# Side-chain swaps in a minibinder against the KfrA helix

A methionine midway along the target's C-terminal helix was the most distinctive residue of the site, its flexible, nonpolar side chain touched by both helices of the starting binder. The target was a KfrA N-terminal DNA-binding domain-containing protein from Ferrimonas, possibly one domain of the full protein, and the binder was an 87-residue helical minibinder. All structures here were computed, and every change in binding was a prediction rather than a measurement.

Target sequence: MDATILAALQQLSAIGKQPTVALLKSKVGRGFPLPVLIDAIKQYKTNPDAITVTTTQAANHDVSLADLQRQMKQMQQQIDQLTATVAKLTQSQ

Starting binder: SPEDAGLSPPEARKRRILRRMMRISLRNLRRARSAIVTFRRMAARVKASGDDSSAARRFLADIKASLRTAKRLEKKFIERAKKVRAA

Predicted structure:
């Protein structure tokens, strides 16, 4: 579980509020995808001890949708560069 | 480099370019395949949550569009790797 989300869940618990997607989102901001918030609330409700679990299980906490979309833009730029290089190689023939 | 021994300067340059192009193509092919797996996992998590709100529906639509893009990129890098190998 992300440390920012964990801190927000602990703050909500400390003030006696039940975590909802809306409350959690208001605490952590708009930087987290909806499935991450939903999973965090589900994990908290089924096992409150998991709230103390470190992010060392980050292999199960995947990159955000925005991060993958940024990576795909980089991949599109690489395709454009490869296409230009192939054109130069075939032009010299 | 030792890999270019016996080649003329133009041939050595072409070989270096092709090796770099293959490396870039294979790296990005792995990235596209990893993105496909991750987008499928994201969609499965949202579906399993039972959230049927309009926000969840829009998020699923965004994931589906991104998955189509990732599959297109995978195909393009496969084709680039094939062309580089044939050159």
């Amino acid at each position: 579980m992300d440390a920012t989300i964990l801190a927000a869940l602990q703050q909500l618990s400390a003030i006696g509020k039940q975590p909802t997607v809306a409350l959690l989102k208001s605490k952590v901001g708009r930087g987290f995808p909806l499935p991450v918030l939903i999973d965090a609330i589900k994990q908290y409700k089924t096992n409150p001890d998991a709230i103390t679990v470190t992010t060392t299980q980050a292999a199960n906490h995947d990159v955000s949708l925005a991060d993958l979309q940024r990576q795909m833009k980089q991949m599109q730029q690489q395709i454009d560069q490869l296409t230009a290089t192939v054109a130069k190689l075939t032009q010299s023939q | 480099s030792p890999e270019d021994a016996g080649l003329s300067p133009p041939e050595a340059r072409k070989r270096r370019i092709l090796r770099r192009m293959m490396r870039i193509s294979l790296r990005n092919l792995r990235r596209a395949r990893s993105a496909i797996v991750t987008f499928r996992r994201m969609a499965a998590r949202v579906k399993a949550s039972g959230d049927d709100s309009s926000a969840a529906r829009r998020f699923l639509a965004d994931i589906k569009a991104s998955l189509r893009t990732a599959k297109r990129l995978e195909k393009k890098f496969i084709e680039r790797a094939k062309k580089v190998r044939a050159a």

That methionine, Met75, belonged to a greasy stripe running from Leu65 through Leu68, Met72, Ile79, Leu82 and Val86 to Leu89. The binder's first helix followed the stripe from Lys14 to Met42, and its second ran back along it from Phe59 to Arg80. Each round applied one or more swaps to the incumbent, the best design up to that point, and was judged against it.

## Round 1: A87L

Swapping the binder's C-terminal alanine for leucine was predicted to be strongly beneficial. Ala87, in a loop, had made no lasting contact, whereas Leu87 reached the target's Leu89. The longer side chain plausibly covered exposed nonpolar surface at the end of the stripe, although so modest a contact did not fully explain so large a gain. This variant became the incumbent.

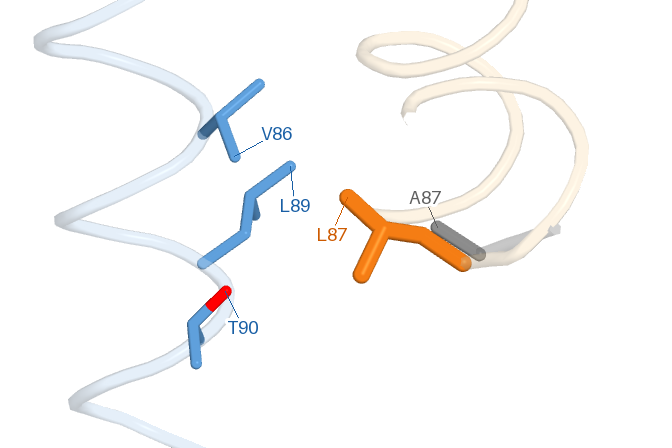
A87L beside target Val86, Leu89 and Thr90, with the old binder laid onto the new pose, the old side chain in gray, the new in orange and target residues in blue. Throughout, dashed lines are the polar contacts of just the one model drawn; the text goes by what most predictions agree on, which may be fewer bonds.

## Round 2: S25T

S25T, in the first helix, was predicted to be neutral. Serine had only grazed the target's Leu82, and threonine came no closer despite its extra methyl group. Elsewhere, binder Arg80 gained contact with Ile79 and Thr83, while binder Ile24 and Phe77 drew away from Gln78. The incumbent stayed.

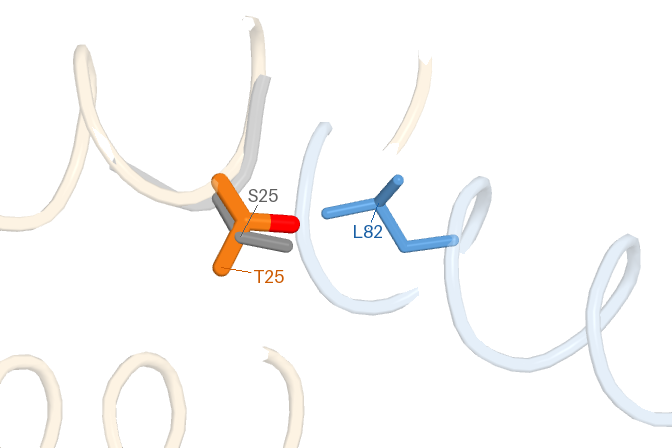
S25T near target Leu82, with the old binder laid onto the new pose.

## Round 3: L73Q

With L73Q, predicted affinity was far lower. Leu73, in the second helix, had nestled among the target's Met72, Met75 and Gln76, and the variant could not be placed reliably on the target. Glutamine is similar in size but ends in a polar amide, which is probably costly to bury between methionines. The swap was discarded.

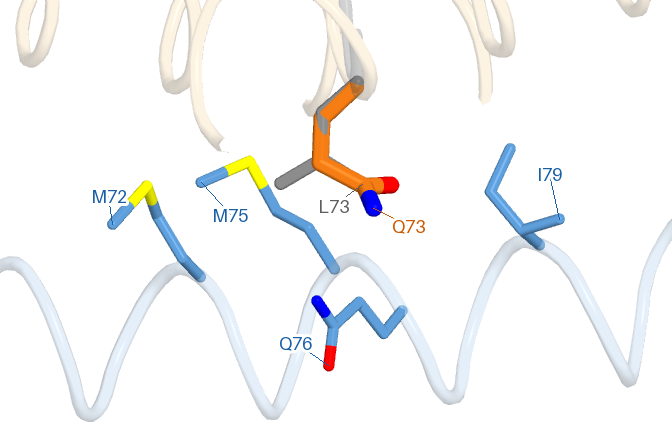
L73Q with target Met72, Met75, Gln76 and Ile79, the variant laid onto the earlier design's pose.

## Round 4: A56Y

The A56Y variant was expected to be a much weaker binder. Ala56, in the second helix, had no persistent contact with the target, and with tyrosine there the model found no dependable binding arrangement. The ring may have crowded the target around Pro33 to Pro35, or disturbed the binder itself, but the contacts could not settle this. Alanine was retained.

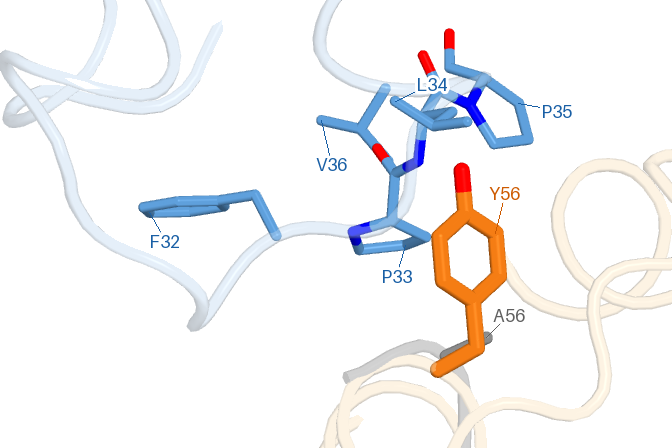
A56Y with target Phe32, Pro33, Leu34, Pro35 and Val36, the variant laid onto the earlier design's pose.

## Round 5: K76I

K76I was predicted to be deleterious. Lysine and isoleucine both rested against the target's Ile79 from the second helix, so the more hydrophobic residue found no new partner. Meanwhile binder Leu73 lost Gln76, Phe77 lost Gln78 and Leu87 lost Leu89. Lysine's flexible stem already offered a nonpolar surface, and a stiffer, β-branched replacement may have unsettled the neighbouring fit. The incumbent kept its lysine.

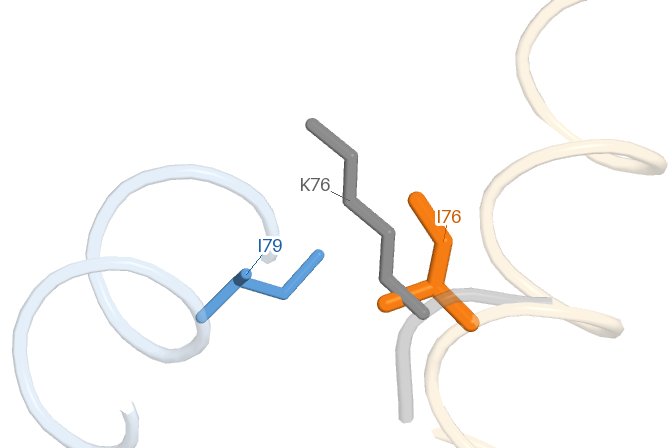
K76I against target Ile79.

## Round 6: A55W and T69H

Together, A55W and T69H left predicted affinity about the same. Both lay in the second helix. Ala55 had made no regular contact, but tryptophan stretched to Val21, Lys25 and Leu34 in the target's N-terminal region. His69 leaned on the target's Met72 as threonine had, and binder Arg80 picked up Ile79. Either the added surface was worth little or one swap offset the other, and neither was kept.

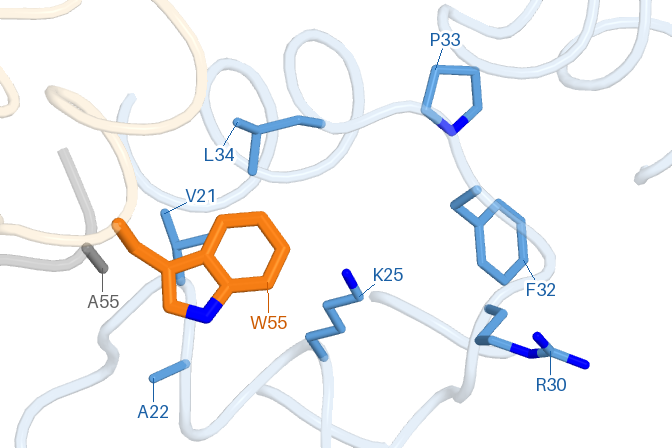
A55W with target Val21, Ala22, Lys25, Arg30, Phe32, Pro33 and Leu34.

## Round 7: R31N and L87M

The pairing of R31N with L87M was predicted to be neutral. In the incumbent's first helix, Arg31 had hydrogen-bonded to the target's Gln74 and lain across Met75. The shorter asparagine merely brushed Gln71 and Met75, and binder Asn28 also lost Met75. At the terminus, Met87 kept the target's Leu89 and added Val86. A gain there could have balanced the losses mid-helix, though the swaps were not tested apart. The incumbent was unchanged.

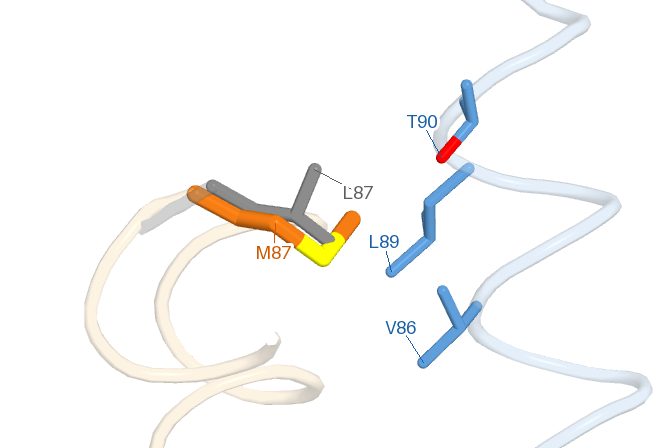
L87M beside target Val86, Leu89 and Thr90, with the old binder laid onto the new pose.

## Round 8: R45M and L73N

Predicted affinity fell when R45M and L73N were combined. Arg45, in the first helix, had lacked a stable partner, while Met45 met the target's Pro35 and Ile38. Asn73 hydrogen-bonded to the backbone of target Met72 and touched Met75 and Ile79, replacing leucine's fit among Met72, Met75 and Gln76.

The surroundings rearranged too. Binder Ala32, Ala35 and Asp51 gained contacts with Met75, Met72 and Thr20, respectively, while binder Ile24, Asn28 and Met42 lost theirs with Gln78, Met75 and Ser64. Given round 3, the buried amide was the likelier liability, but Met45 could not be excluded. Both swaps were dropped.

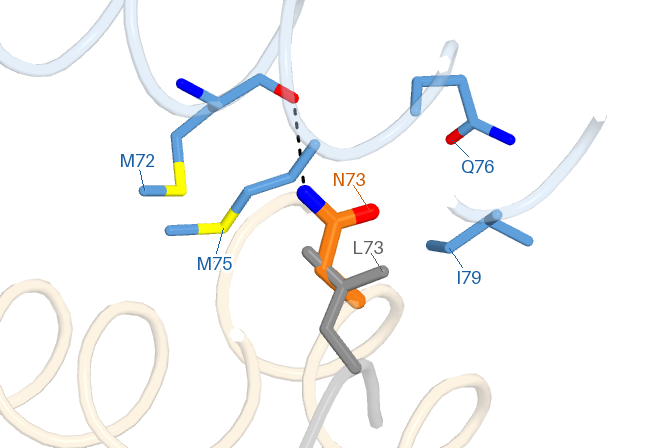
L73N with target Met72, Met75, Gln76 and Ile79.

## Round 9: A55G and S66L

A55G with S66L gave what was expected to be a weaker binder. Neither alanine nor glycine at position 55 held on to the target. Ser66, further along the second helix, had hydrogen-bonded to the target's Gln69, and leucine exchanged that bond for nonpolar contact with Leu65, Gln69 and Met72. The binder shifted on the target, its Phe59 meeting His61 and its Phe39 leaving Leu65. The lost bond, leucine's bulk or glycine's tendency to loosen helices could each have contributed. The incumbent stood.

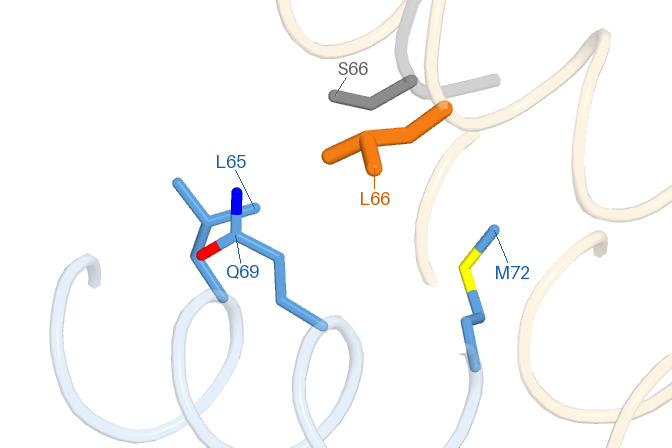
S66L with target Leu65, Gln69 and Met72.

## Round 10: F77M

F77M was predicted to be severely deleterious. From the second helix, the ring of Phe77 had spanned the target's Met75, Gln78, Ile79 and Leu82, and without it no trustworthy complex emerged. Because methionine is also nonpolar, hydrophobicity alone seemed insufficient: this patch probably needed the ring's breadth and rigidity. Phenylalanine remained.

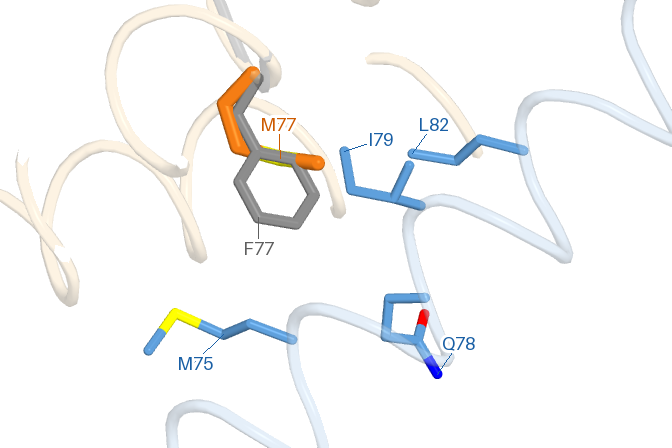
F77M with target Met75, Gln78, Ile79 and Leu82, the variant laid onto the earlier design's pose.

## Round 11: A35V and F39L

Predicted affinity was higher with A35V and F39L, a turn apart in the first helix. Ala35 had scarcely reached the target's Leu68, but valine settled against both Leu68 and Met72. Phe39 had covered Leu65, Leu68 and Met72, whereas leucine kept only Leu68. Binder Arg45 also formed a salt bridge with the target's Asp62, and binder Arg31 left Met75. Moving bulk from one turn to the next may have seated the helix more evenly, but the credit belonged to the pair. Both swaps entered the incumbent.

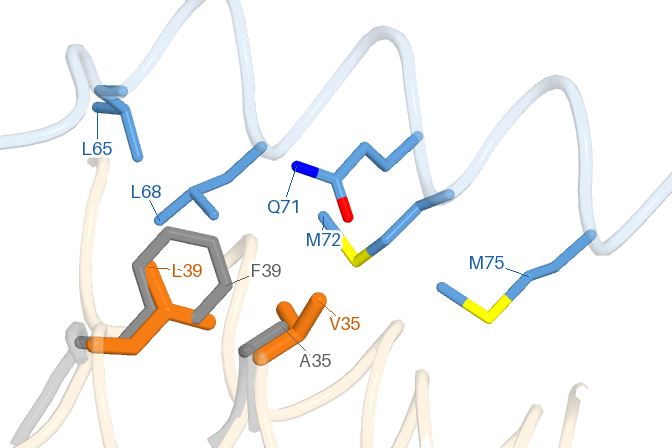
F39L and A35V with target Leu65, Leu68, Gln71, Met72 and Met75.

## Round 12: R80M

The R80M variant was expected to be a stronger binder. Late in the second helix, Arg80 had rested on the target's Leu82, while methionine spread over Ile79, Leu82, Thr83 and Val86. An uncharged, pliable chain presumably suited this largely nonpolar patch better than a guanidinium group. The predicted gain came despite binder Arg45 losing Asp62, Phe77 losing Gln78 and Leu87 losing Leu89. The swap was carried forward.

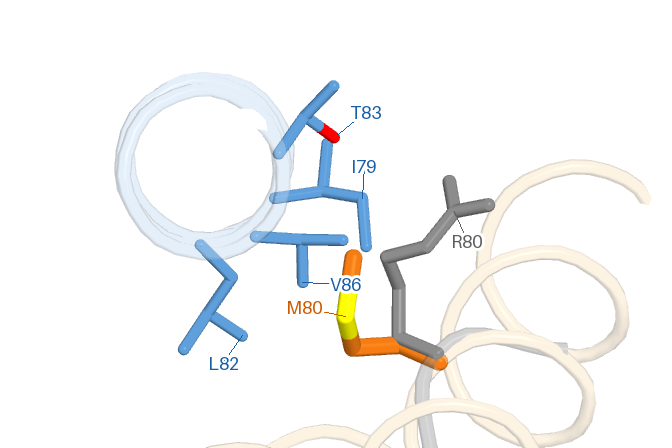
R80M with target Ile79, Leu82, Thr83 and Val86, the old binder laid onto the new pose.

## Round 13: S25A

S25A made no appreciable difference to predicted affinity. Alanine skimmed the target's Leu82 just as serine had, and no other contacts changed, suggesting that the hydroxyl contributed little. The incumbent kept Ser25.

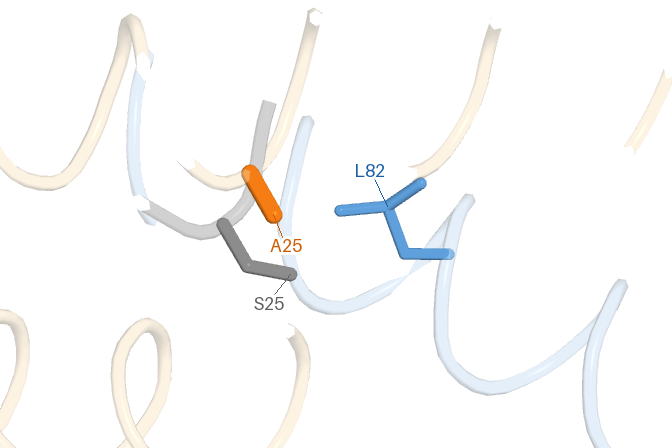
S25A near target Leu82.

## Round 14: A32V and L73W

Introducing A32V and L73W together was predicted to be deleterious. In the first helix, Val32 turned alanine's glancing contact with the target's Met75 into a firm one, although binder Asn28 lost that methionine. Trp73 kept Gln76 but gave up both Met72 and Met75. The indole was probably too large for the space leucine had filled, though the effect of valine could not be separated. Neither swap was adopted.

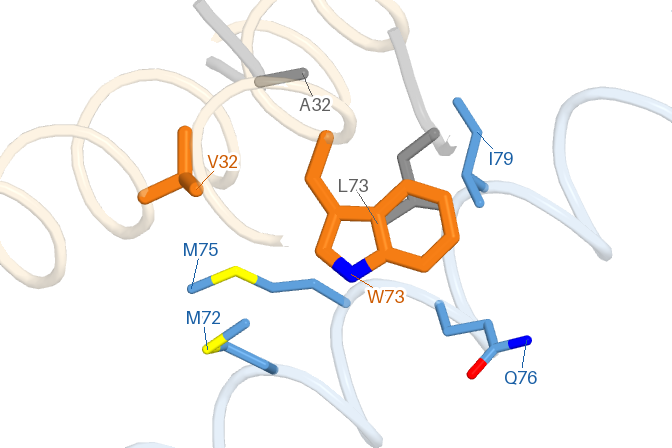
L73W and A32V with target Met72, Met75, Gln76 and Ile79.

## Round 15: S25T

Tried on the updated incumbent, S25T was again predicted to be neutral. Threonine, like serine, stayed at the fringe of the target's Leu82, while binder Arg31 regained Met75. Position 25 appeared indifferent among these small residues, and the incumbent was retained.

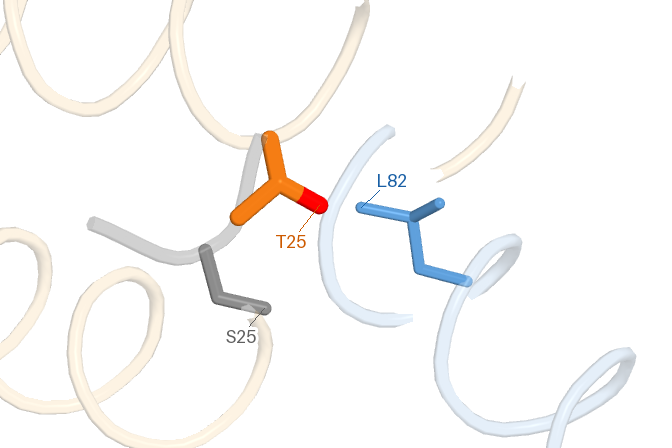
S25T near target Leu82.

## Round 16: R45E and S66T

With R45E and S66T, predicted affinity was essentially unchanged. Binder Arg45 had by then formed a salt bridge with the target's Asp39, and glutamate, carrying the opposite charge, found no regular partner. Thr66 preserved the hydrogen bond to the target's Gln69 and added contact with Leu65 and Met72, while binder Ala70 also reached Met72. Either the salt bridge mattered little or the added packing compensated for it. The incumbent was left in place.

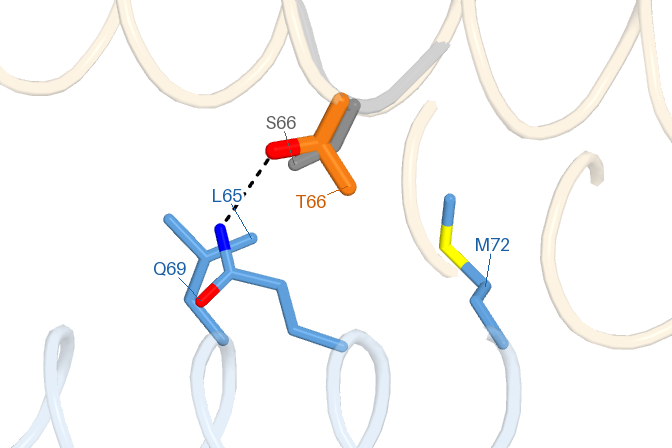
S66T with target Leu65, Gln69 and Met72, the old binder laid onto the new pose.

## The resulting design: A35V, F39L, R80M and A87L

The best design was the incumbent from round 12. Its interface was modelled with confidence, and its predicted affinity was far higher than that of the starting binder.

Final binder: SPEDAGLSPPEARKRRILRRMMRISLRNLRRARSVIVTLRRMAARVKASGDDSSAARRFLADIKASLRTAKRLEKKFIEMAKKVRAL

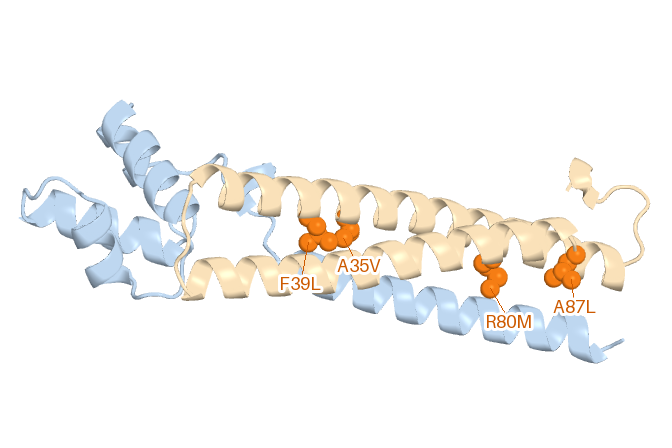
The whole final complex, with the target in pale blue, the binder in pale orange and side chains that differ from the start as orange spheres.

The predictions favored well-fitted nonpolar side chains along the target's stripe. At its centre, the binder needed a leucine-sized residue at position 73 against Met72 and Met75, and an aromatic ring at 77 across Met75, Ile79 and Leu82. Toward the target's C terminus, methionine at 80 was preferred to arginine, joining binder Met21 over Leu82 and Val86. Leucine at 87 gave a large predicted gain, although its contact with Leu89 did not persist. At the other end, binder Val35 and Leu39 were favored as a pair over Leu68, while Met42, Phe59 and Ile63 covered Leu65.

At the margins, the predictions were consistent with keeping a small hydroxyl residue at binder position 66 for the target's Gln69, and they preferred lysine to isoleucine at 76. They argued most strongly against glutamine at 73, methionine at 77 and tyrosine at 56, and, with less certainty because other swaps came with them, against asparagine or tryptophan at 73 and leucine at 66.